Antibody Fv variants against archaeal ribosomal protein uL23

An aspartate near the C-terminus marked this site on uL23, a protein of the archaeal large ribosomal subunit: three consecutive residues of the starting antibody hydrogen-bonded to it. All structures and binding effects here were computed, and would need experiments to confirm them.

Target sequence: MPSIDEQLKARRIILYPITSEKAMTLVERENTITFAVGMNASKMDIRKAVEILYSVKVEDVRTIITHKGYKKAYVRLAEGYSASDLAIRLGMI

Starting Fv: VH: QVQLVQSGAEVKKPGASVKVSCKASGYTLIFVATHWVRQAPGQGLEWMGWISPEFGITNYAQKVQGRVTMTADTSTSTAYMDLRSLRSDDTAVYYCARWFSKTSEDVWGQGTTVTVSS VL: DIVMTQTPLSLSVTPGQPASISCKSSQSRYNNGVKFYLYWYLQKPGQPPQLLIYEVSNRDSGVPDRFSGSGSGTDFTLKISRVEAEDVGIYYCMQYHRGPATFGQGTKVEIK

The predicted pose of the binder on its target:
């Protein structure tokens, strides 16, 4: 069970979920949740944060800095973990 | 065990507001969306909206948009639905619920009867 | 919003006989080839709704095997192979895929 300090750090990294049409298609088709994340967060930071906050395993993280000046992360969950299930829990779908 | 316990019945006049509480036990409220569904007497179920407490994100049904506010107090593990400018057609039983996912069982509160009459 | 249309709205069934409830969604393109999150609920008199079927065809824990769900595209069906007295109530289909959630009108099932 993660400590309170670990949870607080993770919440500074994972800012909010992205619910655009493209992002929601990735949930269904590629087992991937899209988040806005801290600008200075590395892929490893993001992986750990998602695993801590949502009790899942992450297979892959890809990041991009958008024209709007925020960092977007595409977080693909490992086999055995469902992005659509997590999206339902979070109220995204 | 997971439970949702709602506040008691309310009688209101048109134009007033009502705030229904929904206390969660057996799970961590901040990580799970809470849905609100109502049912007018003799009628079907009508979804009102949801709140995702972690991000402070809400999504409201068009019919109640502008009149409803959903909030959560994670320190007391309680979700709230505040419906303003009440009309007689808001008379209903109001349910809070946590819906099924493969990692979360489906749980509904017992319902709160709200009666709006002149 | 996706409109869910149930038929019939009322059923009167002799105990031990089968019952079938249809649920039709207004949009097929919303699914876009992805699994449609379709649920069936039973609301017994004086109780909140209880989940019977999730994701079209999967029974929730503790639901008797006389209940089965099927369907694809826009057309979905709940079947009760042998209706029992405890099955009385109002049955709702519900969809929830990229909100808002919408319910069918309900089908009242009674014993004759």
């Amino acid at each position: 069970m993660p400590s309170i300090d670990e949870q607080l750090k993770a919440r500074r990294i994972i800012l909010y979920p992205i619910t655009s049409e493209k992002a929601m298609t990735l949930v269904e088709r590629e087992n991937t949740i899209t988040f806005a994340v801290g600008m200075n967060a590395s892929k490893m930071d993001i992986r750990k944060a998602v695993e801590i906050l949502y009790s899942v395993k992450v297979e892959d993280v890809r990041t991009i800095i958008t024209h709007k000046g925020y960092k977007k992360a595409y977080v693909r969950l490992a086999e055995g973990y469902s992005a659509s299930d997590l999206a339902i829990r979070l109220g995204m779908i | 065990q997971v439970q949702l316990v709602q506040s008691g019945a309310e009688v209101k006049k048109p134009g007033a507001s009502v705030k229904v509480s929904c206390k969660a036990s057996g799970y961590t409220l901040i990580f799970v969306a809470t849905h609100w569904v109502r049912q007018a007497p003799g009628q079907g179920l009508e979804w009102m909206g949801w709140i995702s407490p972690e991000f402070g994100i809400t999504n409201y049904a068009q019919k109640v948009q502008g009149r409803v506010t959903m909030t959560a107090d994670t320190s007391t593990s309680t979700a709230y639905m505040d419906l303003r400018s009440l009309r007689s057609d808001d008379t209903a039983v109001y349910y809070c619920a946590r819906w099924f996912s493969k990692t979360s069982e489906d749980v509904w509160g017992q319902g709160t009867t709200v009666t709006v009459s002149s | 919003d996706i409109v869910m249309t149930q038929t019939p709205l009322s059923l009167s069934v002799t105990p031990g006989q089968p019952a079938s409830i249809s649920c039709k969604s207004s949009q097929s393109r919303y699914n876009n080839g992805v699994k449609f999150y379709l649920y069936w609920y039973l609301q017994k008199p004086g109780q909140p709704p209880q989940l019977l079927i999730y994701e079209v065809s999967n029974r929730d824990s503790g639901v008797p095997d006389r209940f089965s769900g099927s369907g694809s595209g826009t057309d979905f069906t709940l079947k009760i192979s042998r209706v029992e007295a405890e099955d009385v109530g109002i049955y709702y289909c519900m969809q929830y895929h990229r909100g808002p959630a919408t319910f069918g009108q309900g089908t009242k099932v009674e014993i004759k």

Antibody residues carry HC or LC for the heavy or light chain, and numbering is sequential along each chain. At the start, CDR-H3 met that aspartate, target D85, along with target R89. CDR-H1 lay against target R11 and L53, CDR-H2 covered target I14 to P17, and the light chain reached target E21, E28, I88 and I93. Each step was made on the best design so far, the incumbent, and compared with it.

Step 1 was HC E54Q + LC Y96M, a pair that the prediction suggested may well bind more tightly than the start. HC Q54 kept the glutamate's hydrogen bond and packing with target Y54, without the charge. In CDR-L3, LC M96 gave up hydrogen bonds to the backbone of target G91 and I93 and settled against target I88, a reasonable partner for a flexible nonpolar side chain. Neither mutation could be credited separately, and both were carried forward.

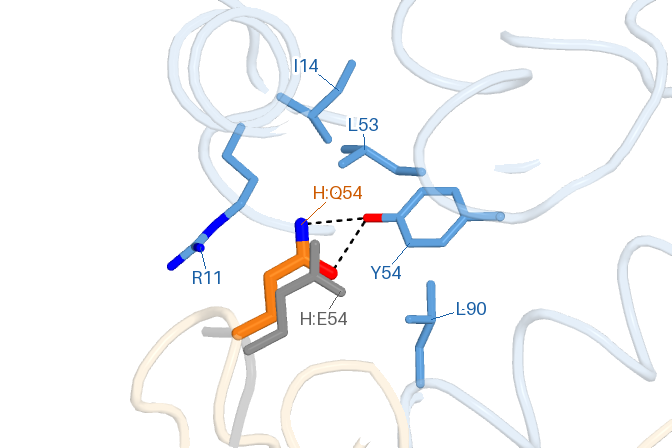
HC E54Q, with the old side chain in gray, the new one in orange, and target R11, I14, L53, Y54 and L90 in blue. Dashes in these pictures mark polar contacts in a single prediction; only those that persist from model to model count as bonds in the text.

Step 2 tried HC S104Q, and the computed verdict was a large gain. The CDR-H3 serine had only grazed target R89, whereas glutamine lay against it, presumably because the longer side chain could span the gap. HC Q104 joined the incumbent.

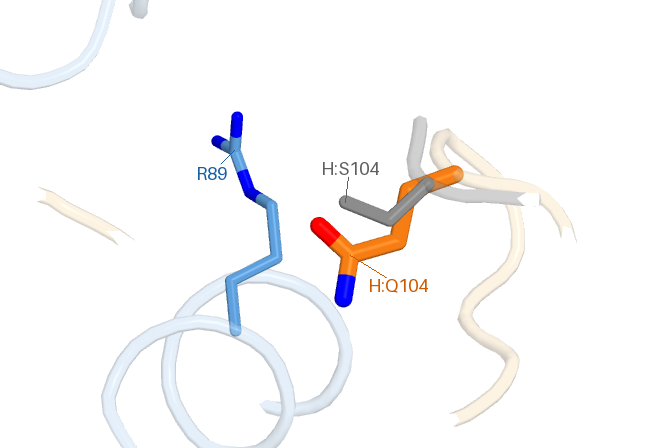
HC S104Q beside target R89.

Step 3, HC K102S + HC Q104G, probably bound far worse, going by the model. HC S102 added a side-chain hydrogen bond to target D85, but HC G104 lost hold of target R89, and HC S101 and T103 each lost a hydrogen bond to the aspartate. Given step 2, removing the glutamine was a likely cause, though the pair did not isolate it. Both were dropped.

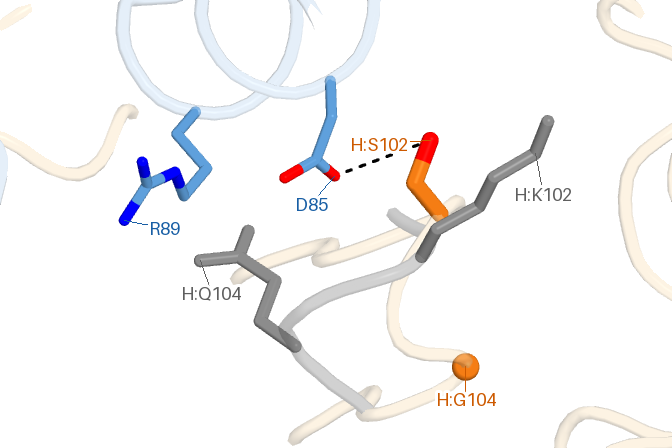
HC K102S + HC Q104G with target D85 and R89.

In step 4, HC S101A was predicted to weaken binding greatly. The serine hydroxyl had hydrogen-bonded to target D85, which alanine could only rest against. HC T103 also lost its bonds to that aspartate, and the like-charged LC E55 ended up close to it. The hydroxyl seemed to organize a network of donors around the carboxylate, and the serine stayed.

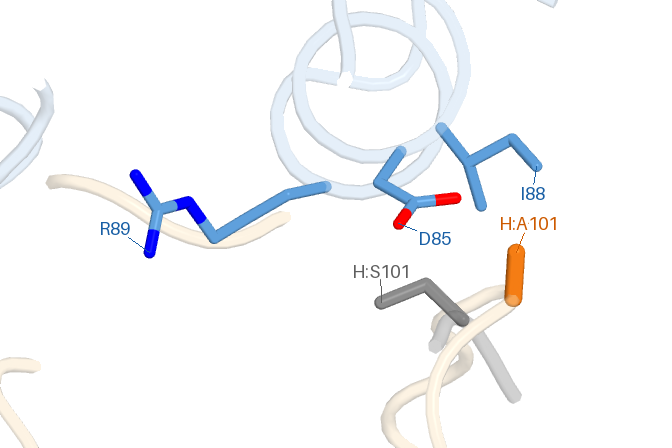
HC S101A with target D85, I88 and R89.

The step 5 variant, HC A33H + HC K102N, was expected to bind far worse. Both original residues had bonded through their backbones, HC A33 in CDR-H1 to target R89 and HC K102 to target D85. The variant could not be placed reliably on the target, so crowding by histidine was only a guess. The incumbent stood.

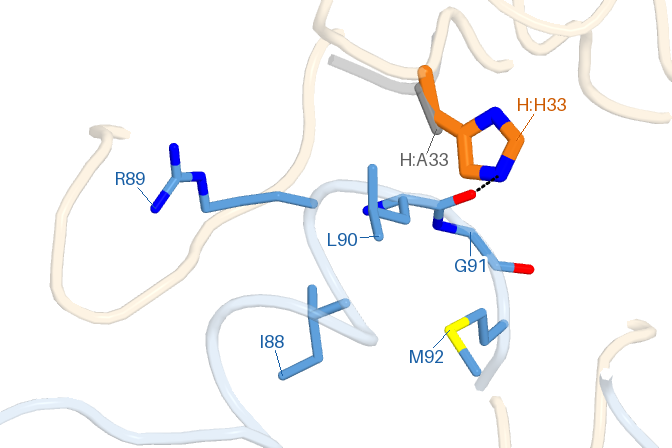
HC A33H with target I88 through M92.

Taken alone, HC F31Y in step 6 looked likely to tighten binding in the model. The CDR-H1 phenylalanine had leaned on target L53. Tyrosine kept that contact, added packing with target R11 and Y54, and hydrogen-bonded to target Q7. A ring with a polar tip apparently suited this partly greasy, partly polar patch, and the mutation was kept.

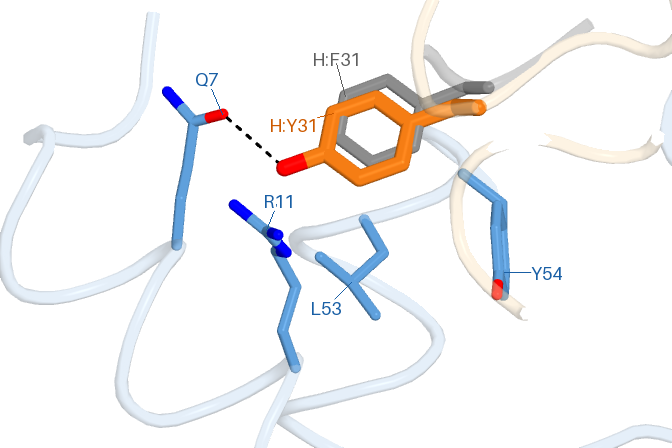
HC F31Y among target Q7, R11, L53 and Y54.

Step 7 combined HC V32A + LC M96G, for a large predicted loss. HC residue 32 only brushed target R89 either way. Glycine removed the methionine's contact with target I88, and LC Y37 came away from target I88 and I93. A loosened hydrophobic cluster was plausible, but the valine could have mattered too. Neither mutation was retained.

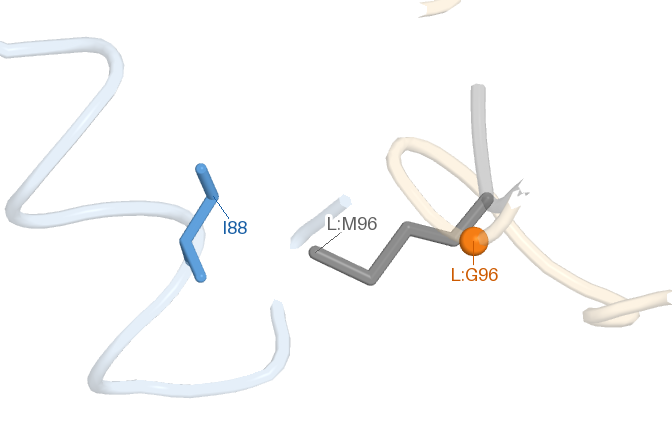
LC M96G beside target I88.

Step 8, HC Y31E, most likely bound far worse, according to the prediction. Glutamate lost the tyrosine's packing and its bond to target Q7, and merely skimmed target R11, R89 and L90. Nearby arginines evidently did not make an acid a substitute for the ring, so tyrosine remained.

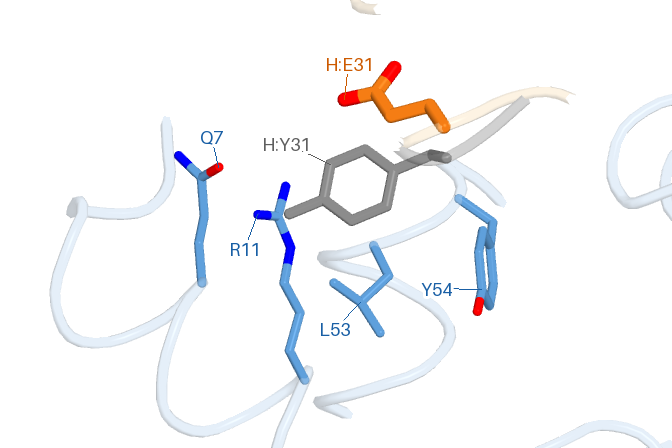
HC Y31E with target Q7, R11, L53 and Y54.

In step 9, HC S101F + LC V34L weakened modelled binding. Phenylalanine still touched target I88, but HC residues 101 to 103 all lost their hydrogen bonds to target D85. In CDR-L1, leucine made less contact with target E28 than valine had. New packing of HC F100 against target R89 and a salt bridge from LC R98 to target E21 may have softened the loss. The pair was set aside.

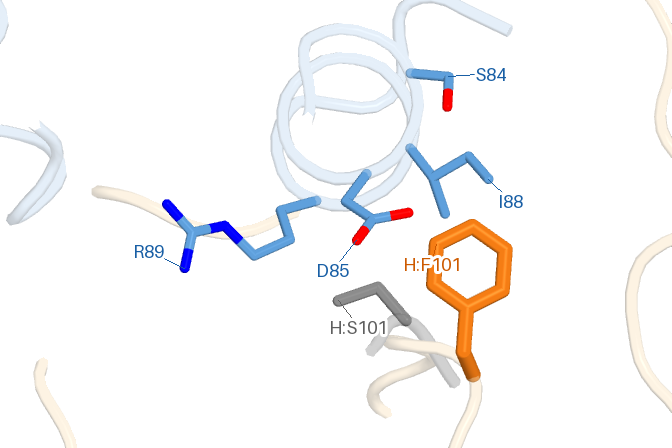
HC S101F with target S84, D85, I88 and R89.

The step 10 variant, LC N32D, was computed to bind about as well as the incumbent. This CDR-L1 residue went from grazing target T25 and R29 to grazing target T25 and E28, while LC V34 lost its packing with the latter. The position seemed too peripheral for the charge to matter, and the mutation was not adopted.

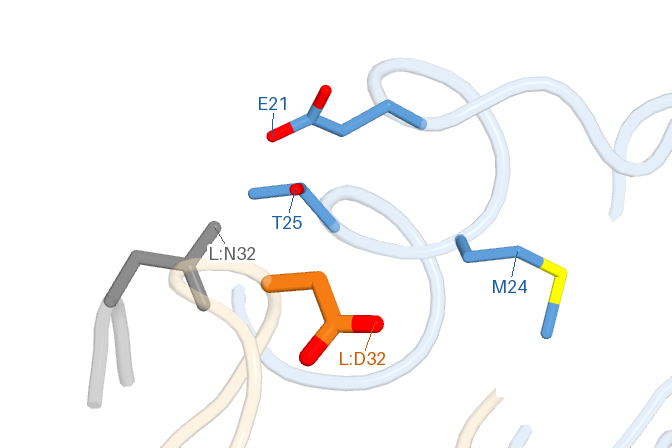
LC N32D near target E21, M24 and T25, with the old binder laid onto the new pose.

On its own, HC F55G in step 11 looked likely to leave predicted binding much weaker. The CDR-H2 ring had spanned target I14, L15, Y16 and P17, whereas glycine scarcely reached the leucine. HC Q54 shifted its packing from target Y54 to I14, and HC W50 gained a bond to the backbone of target G91, but these apparently could not replace so much buried nonpolar surface. Phenylalanine stayed.

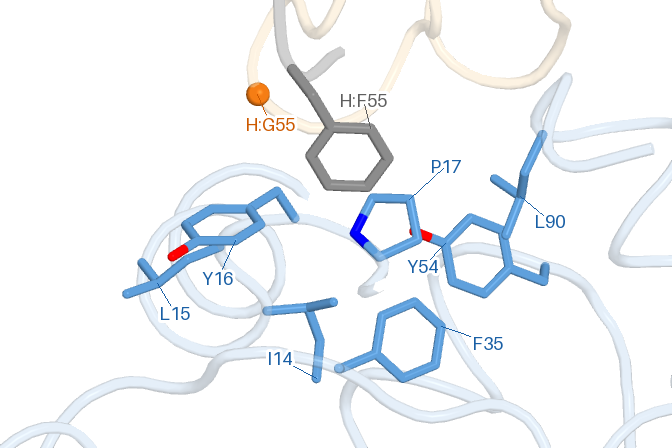
HC F55G with target I14 through P17, F35, Y54 and L90.

Step 12 tried HC A33L + HC S101G, and the modelled verdict was a large loss. Leucine pressed against target L90 and G91 in place of alanine's backbone bond to target R89, and glycine lost the bond to target D85. HC S52 and Q104 also lost their contacts with target L90 and R89, respectively. The missing hydroxyl might have sufficed, as in step 4, so leucine's share was unclear. Both were discarded.

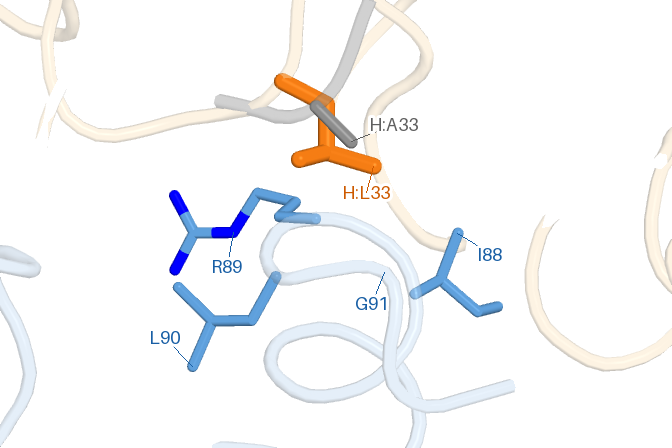
HC A33L with target I88, R89, L90 and G91.

Step 13, HC Y31A, probably bound worse, by the computed estimate. Alanine still touched target Y54 but gave up target Q7, R11 and L53, while LC R98 gained a salt bridge to target E21. The loss was milder than with glutamate, perhaps because alanine removed the ring without adding a charge to desolvate. The incumbent was unchanged.

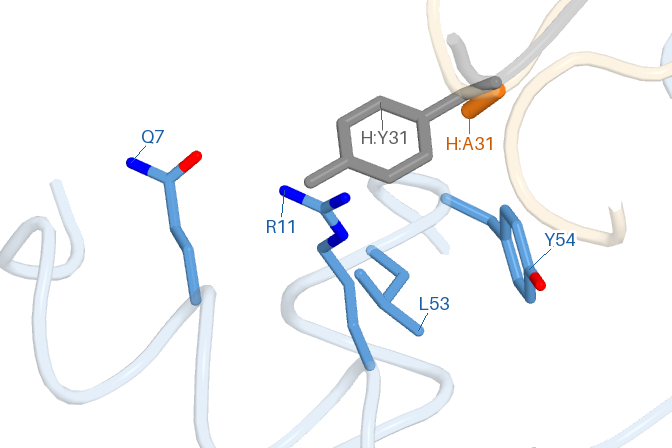
HC Y31A with target Q7, R11, L53 and Y54.

In step 14, HC S52I strengthened predicted binding. The CDR-H2 serine had hydrogen-bonded to the backbone of target L90, and isoleucine packed against that leucine instead. Nonpolar contact was apparently worth more here than a bond that water could also supply. HC I52 was carried forward.

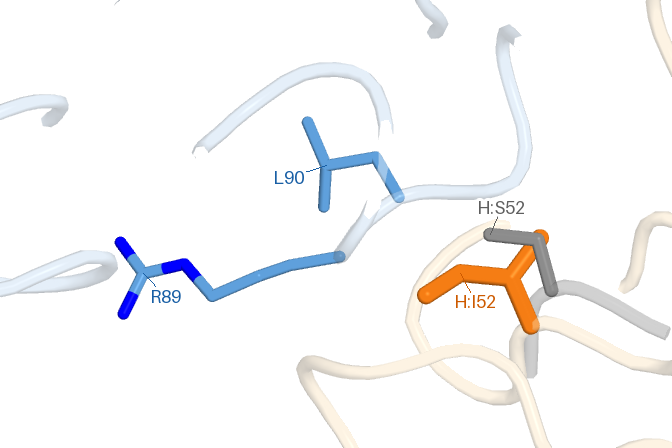
HC S52I beside target R89 and L90.

The step 15 variant, HC K102R, was expected to bind about equally well. Both residues bonded to target D85 through the backbone, so swapping one long positive side chain for another presumably changed little. Lysine was retained.

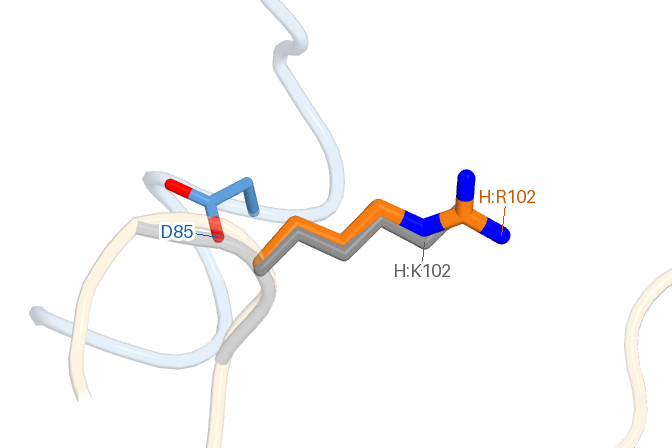
HC K102R beside target D85.

By itself, HC V32P in step 16 may well have loosened binding greatly, as modelled. Both residues only brushed target R89, and HC I30 even gained packing with target R11, so the contacts did not explain the result. Proline lacks a backbone NH and might have strained CDR-H1. Valine stayed.

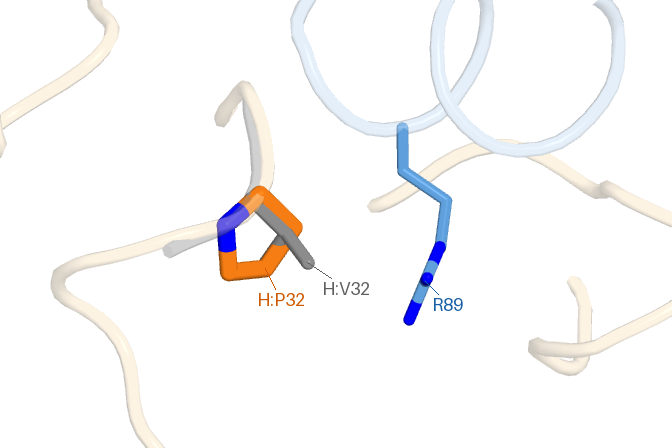
HC V32P near target R89.

The best design overall carried HC F31Y + HC S52I + HC E54Q + HC S104Q + LC Y96M. It was predicted to bind far better than the start, with a confidently modelled interface.

Final Fv: VH: QVQLVQSGAEVKKPGASVKVSCKASGYTLIYVATHWVRQAPGQGLEWMGWIIPQFGITNYAQKVQGRVTMTADTSTSTAYMDLRSLRSDDTAVYYCARWFSKTQEDVWGQGTTVTVSS VL: DIVMTQTPLSLSVTPGQPASISCKSSQSRYNNGVKFYLYWYLQKPGQPPQLLIYEVSNRDSGVPDRFSGSGSGTDFTLKISRVEAEDVGIYYCMQMHRGPATFGQGTKVEIK

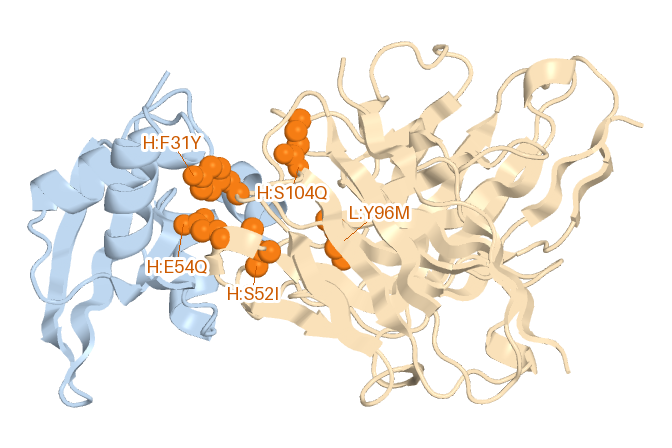
The whole final complex, with the target in pale blue, the binder in pale orange, and side chains that differ from the start as orange spheres.

For this target, the predictions favored hydrogen-bond donors around target D85, supplied by the hydroxyls of HC S101 and T103 and the CDR-H3 backbone, with lysine or arginine equally acceptable at HC 102. Target R89 was best served by a glutamine at HC 104 long enough to reach it, alongside the backbone bond from HC A33. Around that polar center they favored tyrosine at HC 31, phenylalanine at HC 55 over target I14 to P17, and isoleucine at HC 52 against target L90. Glutamine at HC 54 and methionine at LC 96, the latter against target I88 and I93, were favored as a pair.

The predictions argued against removing either ring, putting an acid at HC 31, losing the hydroxyl at HC 101, or placing proline at HC 32. Bulk at HC 33 and glycine at HC 104 or LC 96 also looked unfavorable, though each was seen only alongside another mutation.